# Side-chain swaps in a minibinder against a sigma 54 modulation protein

The starting design is an 86-residue helical minibinder that lies across the β-strands of the sigma 54 modulation protein / S30EA ribosomal protein from the Microgenomates group.

Target: MGIMELVMRIGFLWSGLDNKKERREGVVRKRLMSLGRLLSNFSKESQRARVGIYKRERWGYRVKFEMELPGKKIFAEGKGKDLIKTVVEVREKVKRQIKGHVERLRGN

Starting design: DLYDEVLEQARRLGESPEEKIDALQDVHFALHAIQQGYPEEAALERLSPDQRELAALVRRLDPAGLAARGFSSRNDLFAAIDEALA

Here is the predicted structure of the unmutated complex.
């Protein structure tokens, strides 16, 4: 239907999740793609995110997110026992940083 | 041996196994970014001096050096270091 012109490019680093079914990459990607709506004022070439997902037996998951925007490097991370919940928590941290940056560029 | 130097440096990344493993993951993430064409200065920006030293040692293990030590990839090397730190 509609063109996915606002599709943020995401590069993943997976560690400790050798079973691709456990990664649930499609779900993780979908949860993060909602950030694209906040990036409409930036070029598509600058809409590149890097996401690291780390699984450890007793520590659960660690999720890292980085993105380079004009004038600001976006960085957030989080830890939790549930992969998707942890991804969403990191996404909310990223969302706040993007909104703050966009507001600053608008001058109030 | 260069791998022994890598392990020794990895053990200096923190006081607890969790701290060391988190610091190790930061190095892995940074090196992966550089490999994918991300600017080196930006990729290394958040690393501590000890983490940057580890990154430098790991970068000296080219594909031939990794293969000679039984690692098929840098990801395999980091998995082995992770196990050694646990």
């Amino acid at each position: 239907m509609g063109i996915m012109e606002l599709v943020m490019r995401i590069g993943f680093l997976w560690s400790g999740l050798d079973n691709k079914k456990e990664r649930r990459e499609g779900v993780v990607r979908k949860r993060l793609m909602s950030l694209g709506r906040l990036l409409s004022n930036f070029s598509k070439e600058s809409q590149r995110a890097r996401v690291g997902i780390y699984k450890r037996e007793r520590w659960g998951y660690r999720v890292k997110f980085e993105m380079e925007l004009p004038g600001k490097k976006i960085f957030a991370e989080g830890k939790g026992k549930d992969l998707i919940k942890t991804v969403v928590e990191v996404r909310e941290k990223v969302k706040r940083q993007i909104k703050g940056h966009v507001e600053r560029l608008r001058g109030n | 041996d260069l791998y022994d130097e890598v392990l020794e440096q990895a053990r200096r990344l923190g006081e607890s196994p969790e701290e060391k493993i988190d610091a190790l993951q930061d190095v892995h993430f940074a090196l992966h970014a550089i490999q994918q064409g991300y600017p080196e200065e930006a990729a290394l920006e958040r690393l501590s001096p000890d983490q940057r030293e580890l990154a430098a040692l790991v970068r000296r293990l080219d594909p031939a050096g990794l293969a000679a030590r039984g690692f098929s990839s840098r990801n395999d090397l980091f998995a082995a270091i992770d196990e050694a730190l646990a």

Binder helix 2 supplies most of the interface, pairing acidic side chains with target R62, K64 and K79 and setting F29 against the sheet. The following loops and helix 3 reach target R50, E68, K73 and F75.

All structures and outcomes are computed, with designs judged by a predicted interface score rather than by experiment. Each design is built from and compared with the reference, the best design so far. Swapped residues always belong to the binder.

## H32N

H32, in helix 2, rests against target L13. Asparagine leaves the score essentially level, and the reference stands. N32 also touches L13, suggesting that this contact needs no ring.

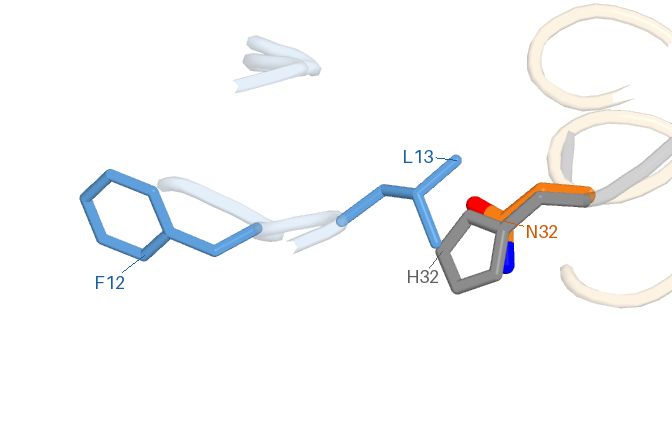
H32N near target F12 and L13, with the old side chain gray, the new one orange and target residues blue. Throughout, dashed lines are the polar contacts of just the one model drawn; the description keeps to bonds found in a majority of the models.

## I21L

I21, in helix 2, contacts target R56. With leucine the modelled interface improves, and this design becomes the reference. L21 touches both R56 and target W59, while binder Q25 also meets R56. Moving the side-chain branch outward probably helps it reach the tryptophan.

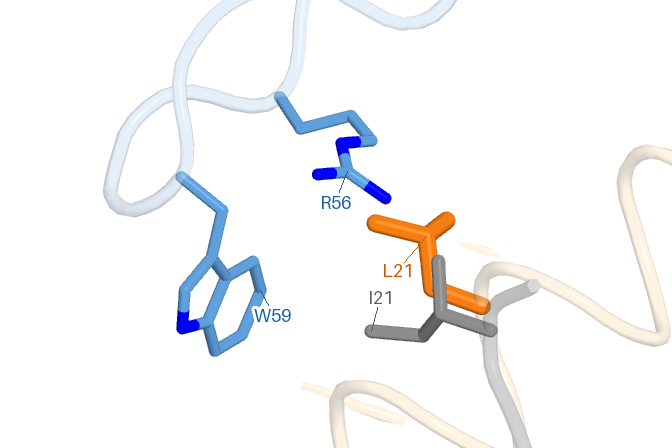
I21L beside target R56 and W59.

## E18V, F29Y and Y38K

In helix 2, E18 touches target W59 and pairs with R56 and K79, while F29 covers the sheet around target G52. Loop residue Y38 leans on target R50. The predicted effect of the three swaps is negative.

Y29 and K38 gain polar bonds to target E66, but V18 has no salt bridges, Y29 loses packing against target R50 and V51, and contacts with target K73 and F75 lapse elsewhere. These losses seem to outweigh the gains.

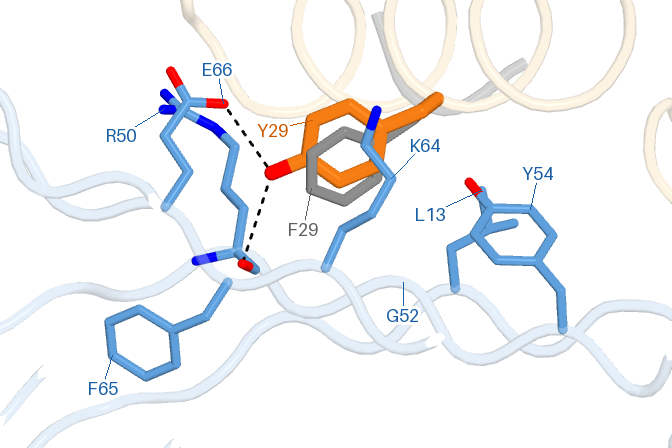
F29Y among target L13, R50, G52, K64 and E66.

## P17Y, F29V and R46W

P17, in helix 2, grazes target W59, F29 covers the sheet, and loop residue R46 lies on target F75 near the similarly charged K73. The modelled interface deteriorates sharply, and the binder cannot be placed reliably. Losing the phenyl ring is a plausible cause, though the swaps cannot be separated.

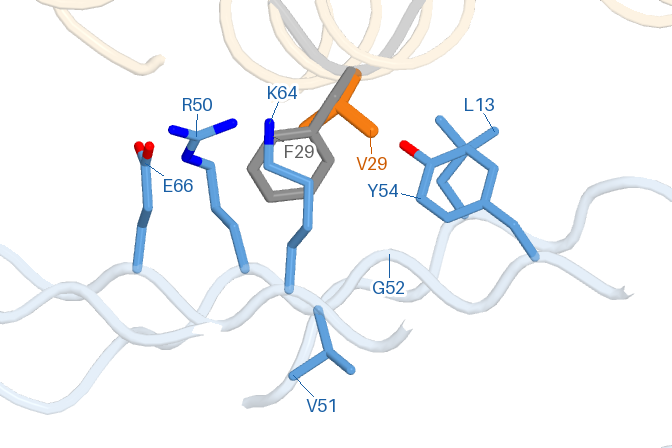
F29V overlaid on the reference pose, near target R50, V51, G52 and K64.

## L21V, Q25K and R46M

L21 touches target R56 and W59, and R46 touches target F75. Q25, in helix 2, hydrogen-bonds with target Y54 and R62. This design is far inferior by the score and has no dependable pose. Lysine may be repelled by the target's arginines, although the other swaps could contribute.

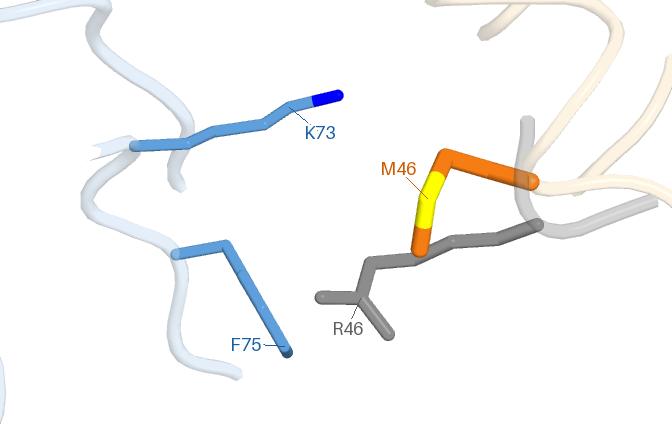
R46M overlaid on the reference pose, beside target K73 and F75.

## D26E and A42Y

D26, in helix 2, forms salt bridges with target R62 and K64, and A42, in helix 3, makes a backbone hydrogen bond with target K73. The predicted effect is strongly negative. With the binder's position now uncertain, the cause is conjectural: the longer acid may pair poorly, or tyrosine may crowd the target.

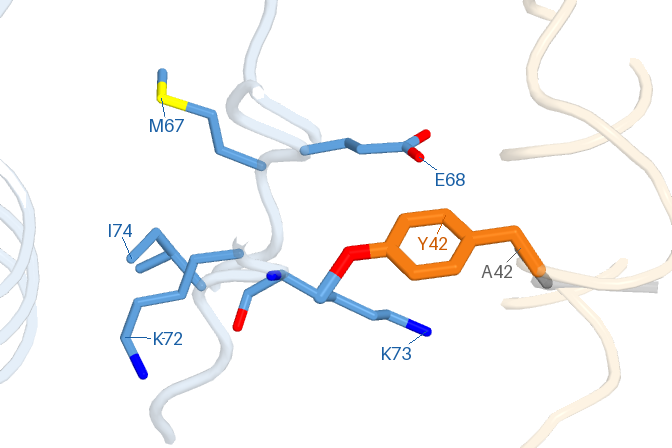
A42Y near target M67, E68, K72, K73 and I74.

## Q25D

Q25 lies against target Y54 and R56 and hydrogen-bonds to R62. Aspartate is inferior by the score. D25 keeps the Y54 contacts and forms salt bridges with both arginines, so the contacts do not readily explain the decline.

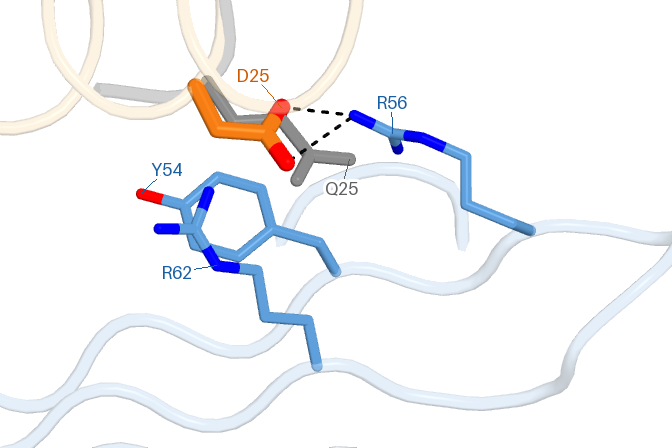
Q25D with target Y54, R56 and R62.

## D22Q

D22, in helix 2, pairs with target R56, R62 and K79. On swapping it for glutamine, the modelled interface deteriorates. Q22 has hydrogen bonds with R62 and K79 but no salt bridges, suggesting that this basic cluster prefers a negative charge.

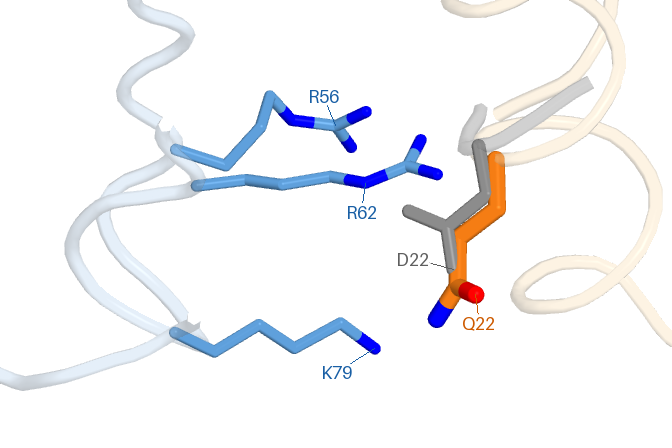
D22Q facing target R56, R62 and K79.

## Y38W

In the reference, Y38 touches only target R50. Tryptophan has a positive predicted effect and is carried forward. W38 spreads over target R48, R50, E66, M67 and E68, and binder H32 and Q36 gain contacts with R50. The larger ring probably covers surface that tyrosine leaves exposed.

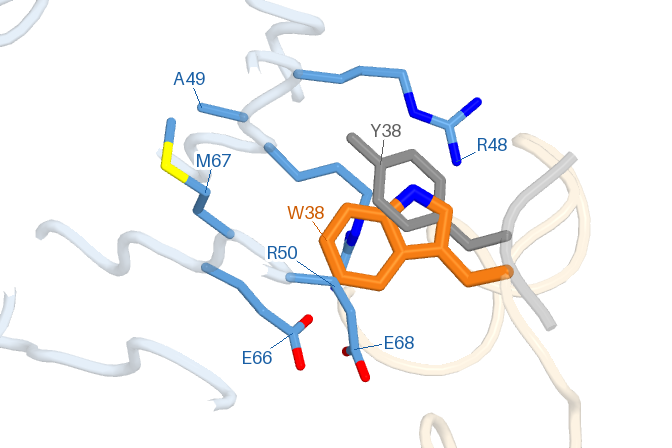
Y38W with target R48 to R50 and E66 to E68.

## V6I, A33G and A42S

V6, in helix 1, has no lasting contact with the target, A33 touches target R50, and A42 has its backbone bond with target K73. The combination is superior by the score and becomes the reference.

S42 adds hydrogen bonds to target E68 and K73, and binder W38 reaches target A49. I6 stays out of the interface, while G33 only brushes R50. The serine hydroxyl is a plausible source of the gain, but it is not tested alone.

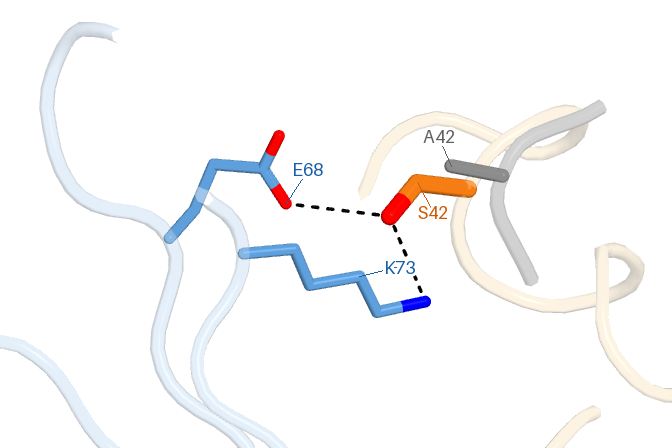
A42S beside target E68 and K73.

## H32N in the updated reference

H32 still rests on target L13, now with glycine as its neighbour in the helix. The predicted effect of asparagine is again neutral, and the reference is unchanged. N32 simply preserves the L13 contact.

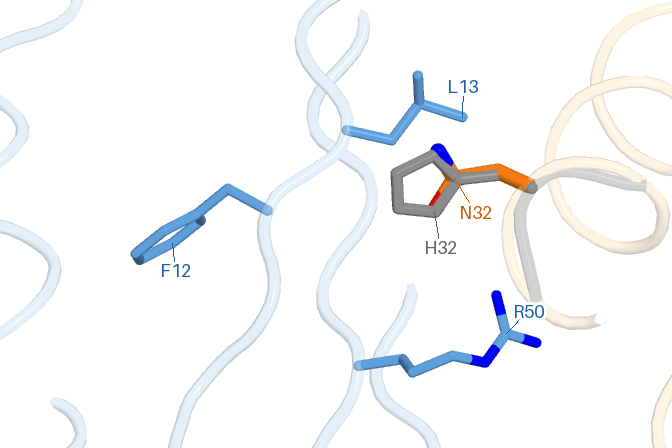
H32N near target F12, L13 and R50.

## H32N and D82A

The same swap beside target L13 is paired with one at D82, a helix 6 residue that skims target R56. The modelled interface improves, and both swaps are kept.

N32 still touches L13 and A82 makes no steady contact, but binder P17 and Q25 settle against target W59 and R56, respectively. Since H32N alone is neutral, D82A appears to make the difference, perhaps indirectly or in concert with N32.

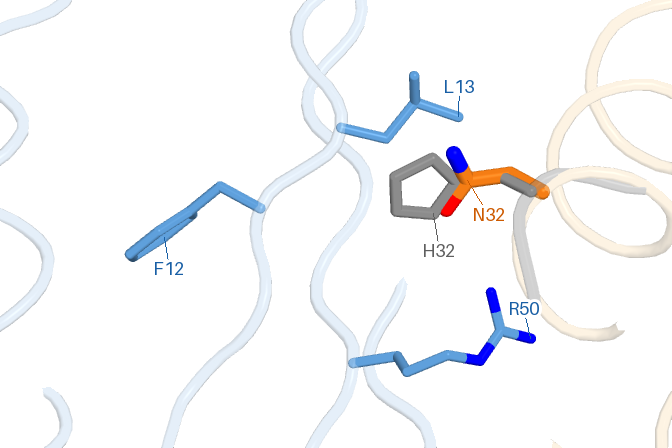
H32N with target F12, L13 and R50.

## Q25R and R46E

Q25 contacts target Y54, R56 and R62, while R46 sits on target F75 near K73. By the score this pair is greatly inferior, and no trustworthy pose emerges. As with Q25K, a positive charge among arginines may be responsible, but both designs also replace R46.

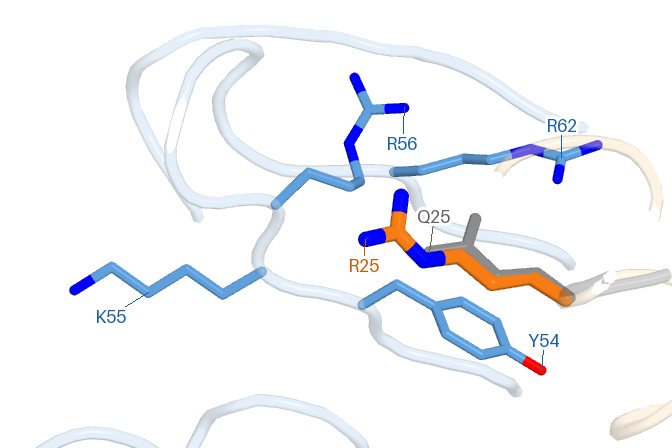
Q25R overlaid on the reference pose, near target Y54, K55, R56 and R62.

## L21V and Q25D

L21 lies against target R56 and W59, and Q25, one helical turn away, shares R56. Together the swaps have a positive predicted effect, giving a new reference.

V21 retains both contacts. D25 holds target Y54 and forms a salt bridge with R56, which binder D22 gives up. Q25D alone is unfavorable in the earlier reference, so its value seems to depend on the smaller neighbour or on the swaps adopted since.

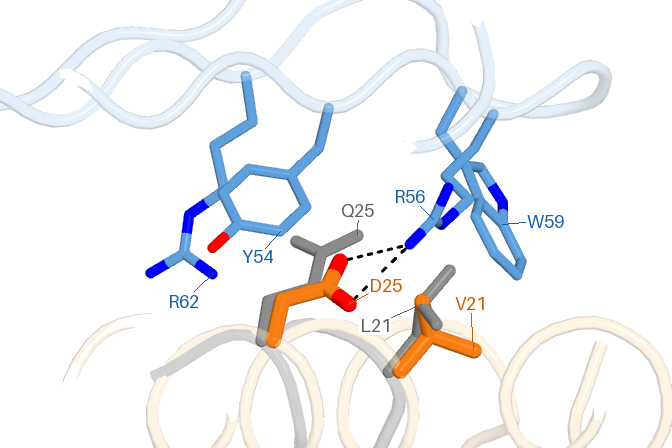
Q25D and L21V with target Y54, R56, W59 and R62.

## E18D

E18 lies along target W59 and pairs with K79. When it is shortened to aspartate, the modelled interface deteriorates markedly. D18 makes no steady contact, and binder P17 and D22 lose their packing against target W59 and R62. Because the charge is unchanged, reach is probably what matters.

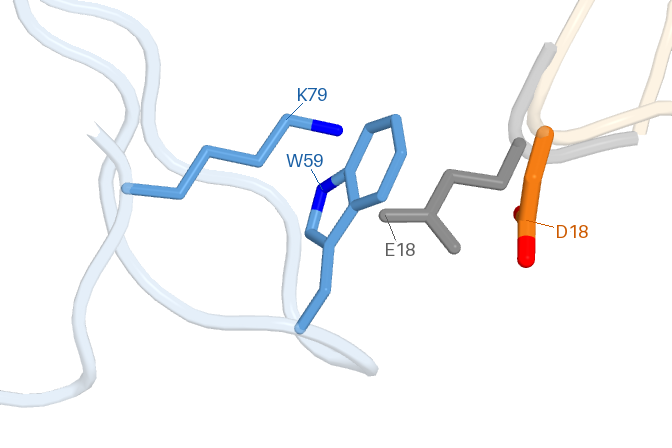
E18D near target W59 and K79.

## E18N and F29W

E18 spans target W59 and K79, and F29 covers target R50, V51, G52, K64 and E66. The design is much inferior by the score. W29 keeps those partners, whereas N18 touches only target R58, and binder P17 and V21 leave W59. Together with E18D, this points to the loss of glutamate, without clearing tryptophan.

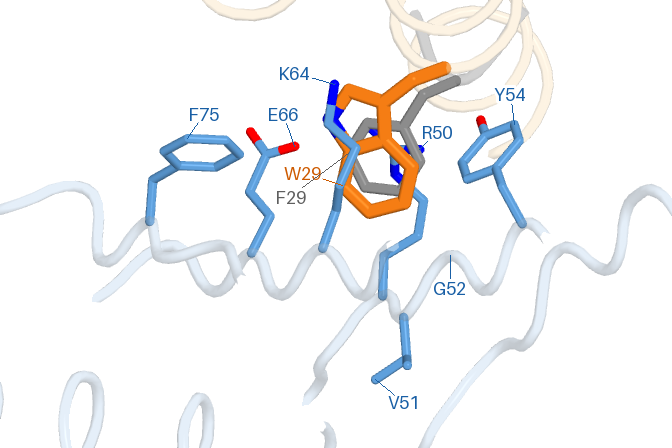
F29W among target R50, V51, G52, K64 and E66.

## E18M, D25N and F29V

E18 and D25 pair with target K79 and R56, respectively, and F29 sits over target G52. A large negative effect is predicted, with no reliable placement of the binder. Removing two acids and the central ring probably costs both charge pairing and packing.

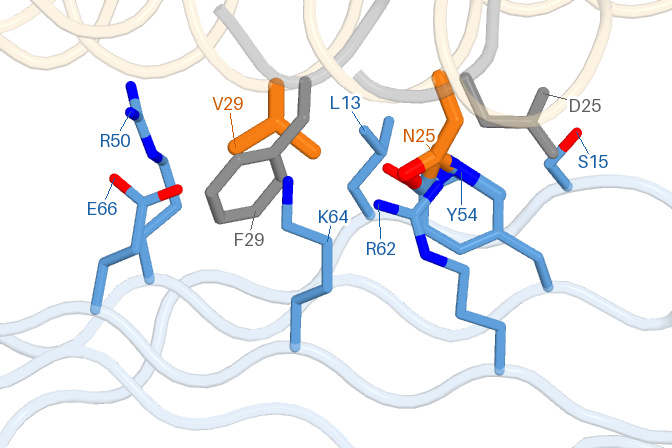
F29V and D25N near target R50, Y54, R62, K64 and E66.

## D22Y

D22 now forms salt bridges with target R62 and K79. The modelled interface deteriorates with tyrosine. Y22 lies against both residues without offsetting their charge, and binder E18 also loses its bridge to K79. As with D22Q, the missing acid is the likely reason.

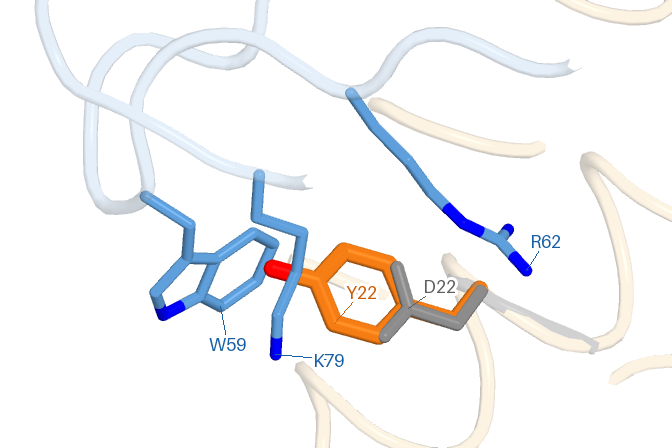
D22Y beside target W59, R62 and K79.

## The final design and what the target favors

The best design is the one that adds L21V and Q25D, and it also carries V6I, H32N, A33G, Y38W, A42S and D82A. It is far superior to the start by the score, and its interface is confidently predicted.

Final design: DLYDEILEQARRLGESPEEKVDALDDVHFALNGIQQGWPEESALERLSPDQRELAALVRRLDPAGLAARGFSSRNDLFAAIAEALA

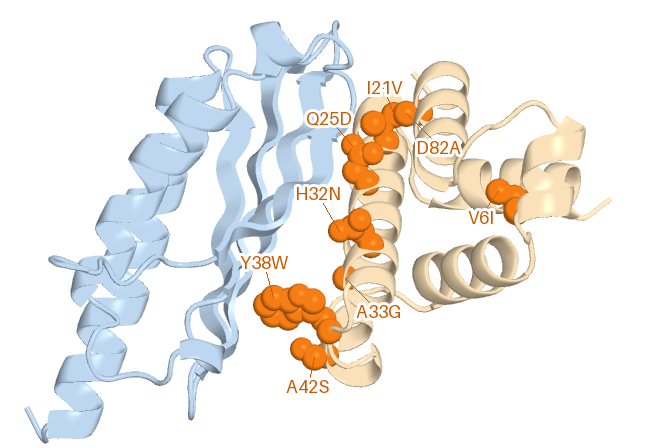
The final complex, with the target pale blue, the binder pale orange and side chains that differ from the start as orange spheres.

The predictions favor an acidic face on helix 2 opposite target R56, R62, K64 and K79. Glutamate at binder position 18 and aspartate at 22 have the clearest support. Aspartate persists at 26 and is favored at 25 in the later design with V21, an aliphatic residue that reaches target W59.

Farther along the binder, the predictions favor phenylalanine at 29 over target G52, tryptophan at 38 across the strands and, less certainly, serine at 42 beside target E68 and K73. Position 32 accepts histidine or asparagine.

They argue against shortening E18 or removing the charge of D22. On evidence from combined swaps only, they also disfavor a basic residue at 25, valine at 29, tyrosine at 42 and replacement of R46.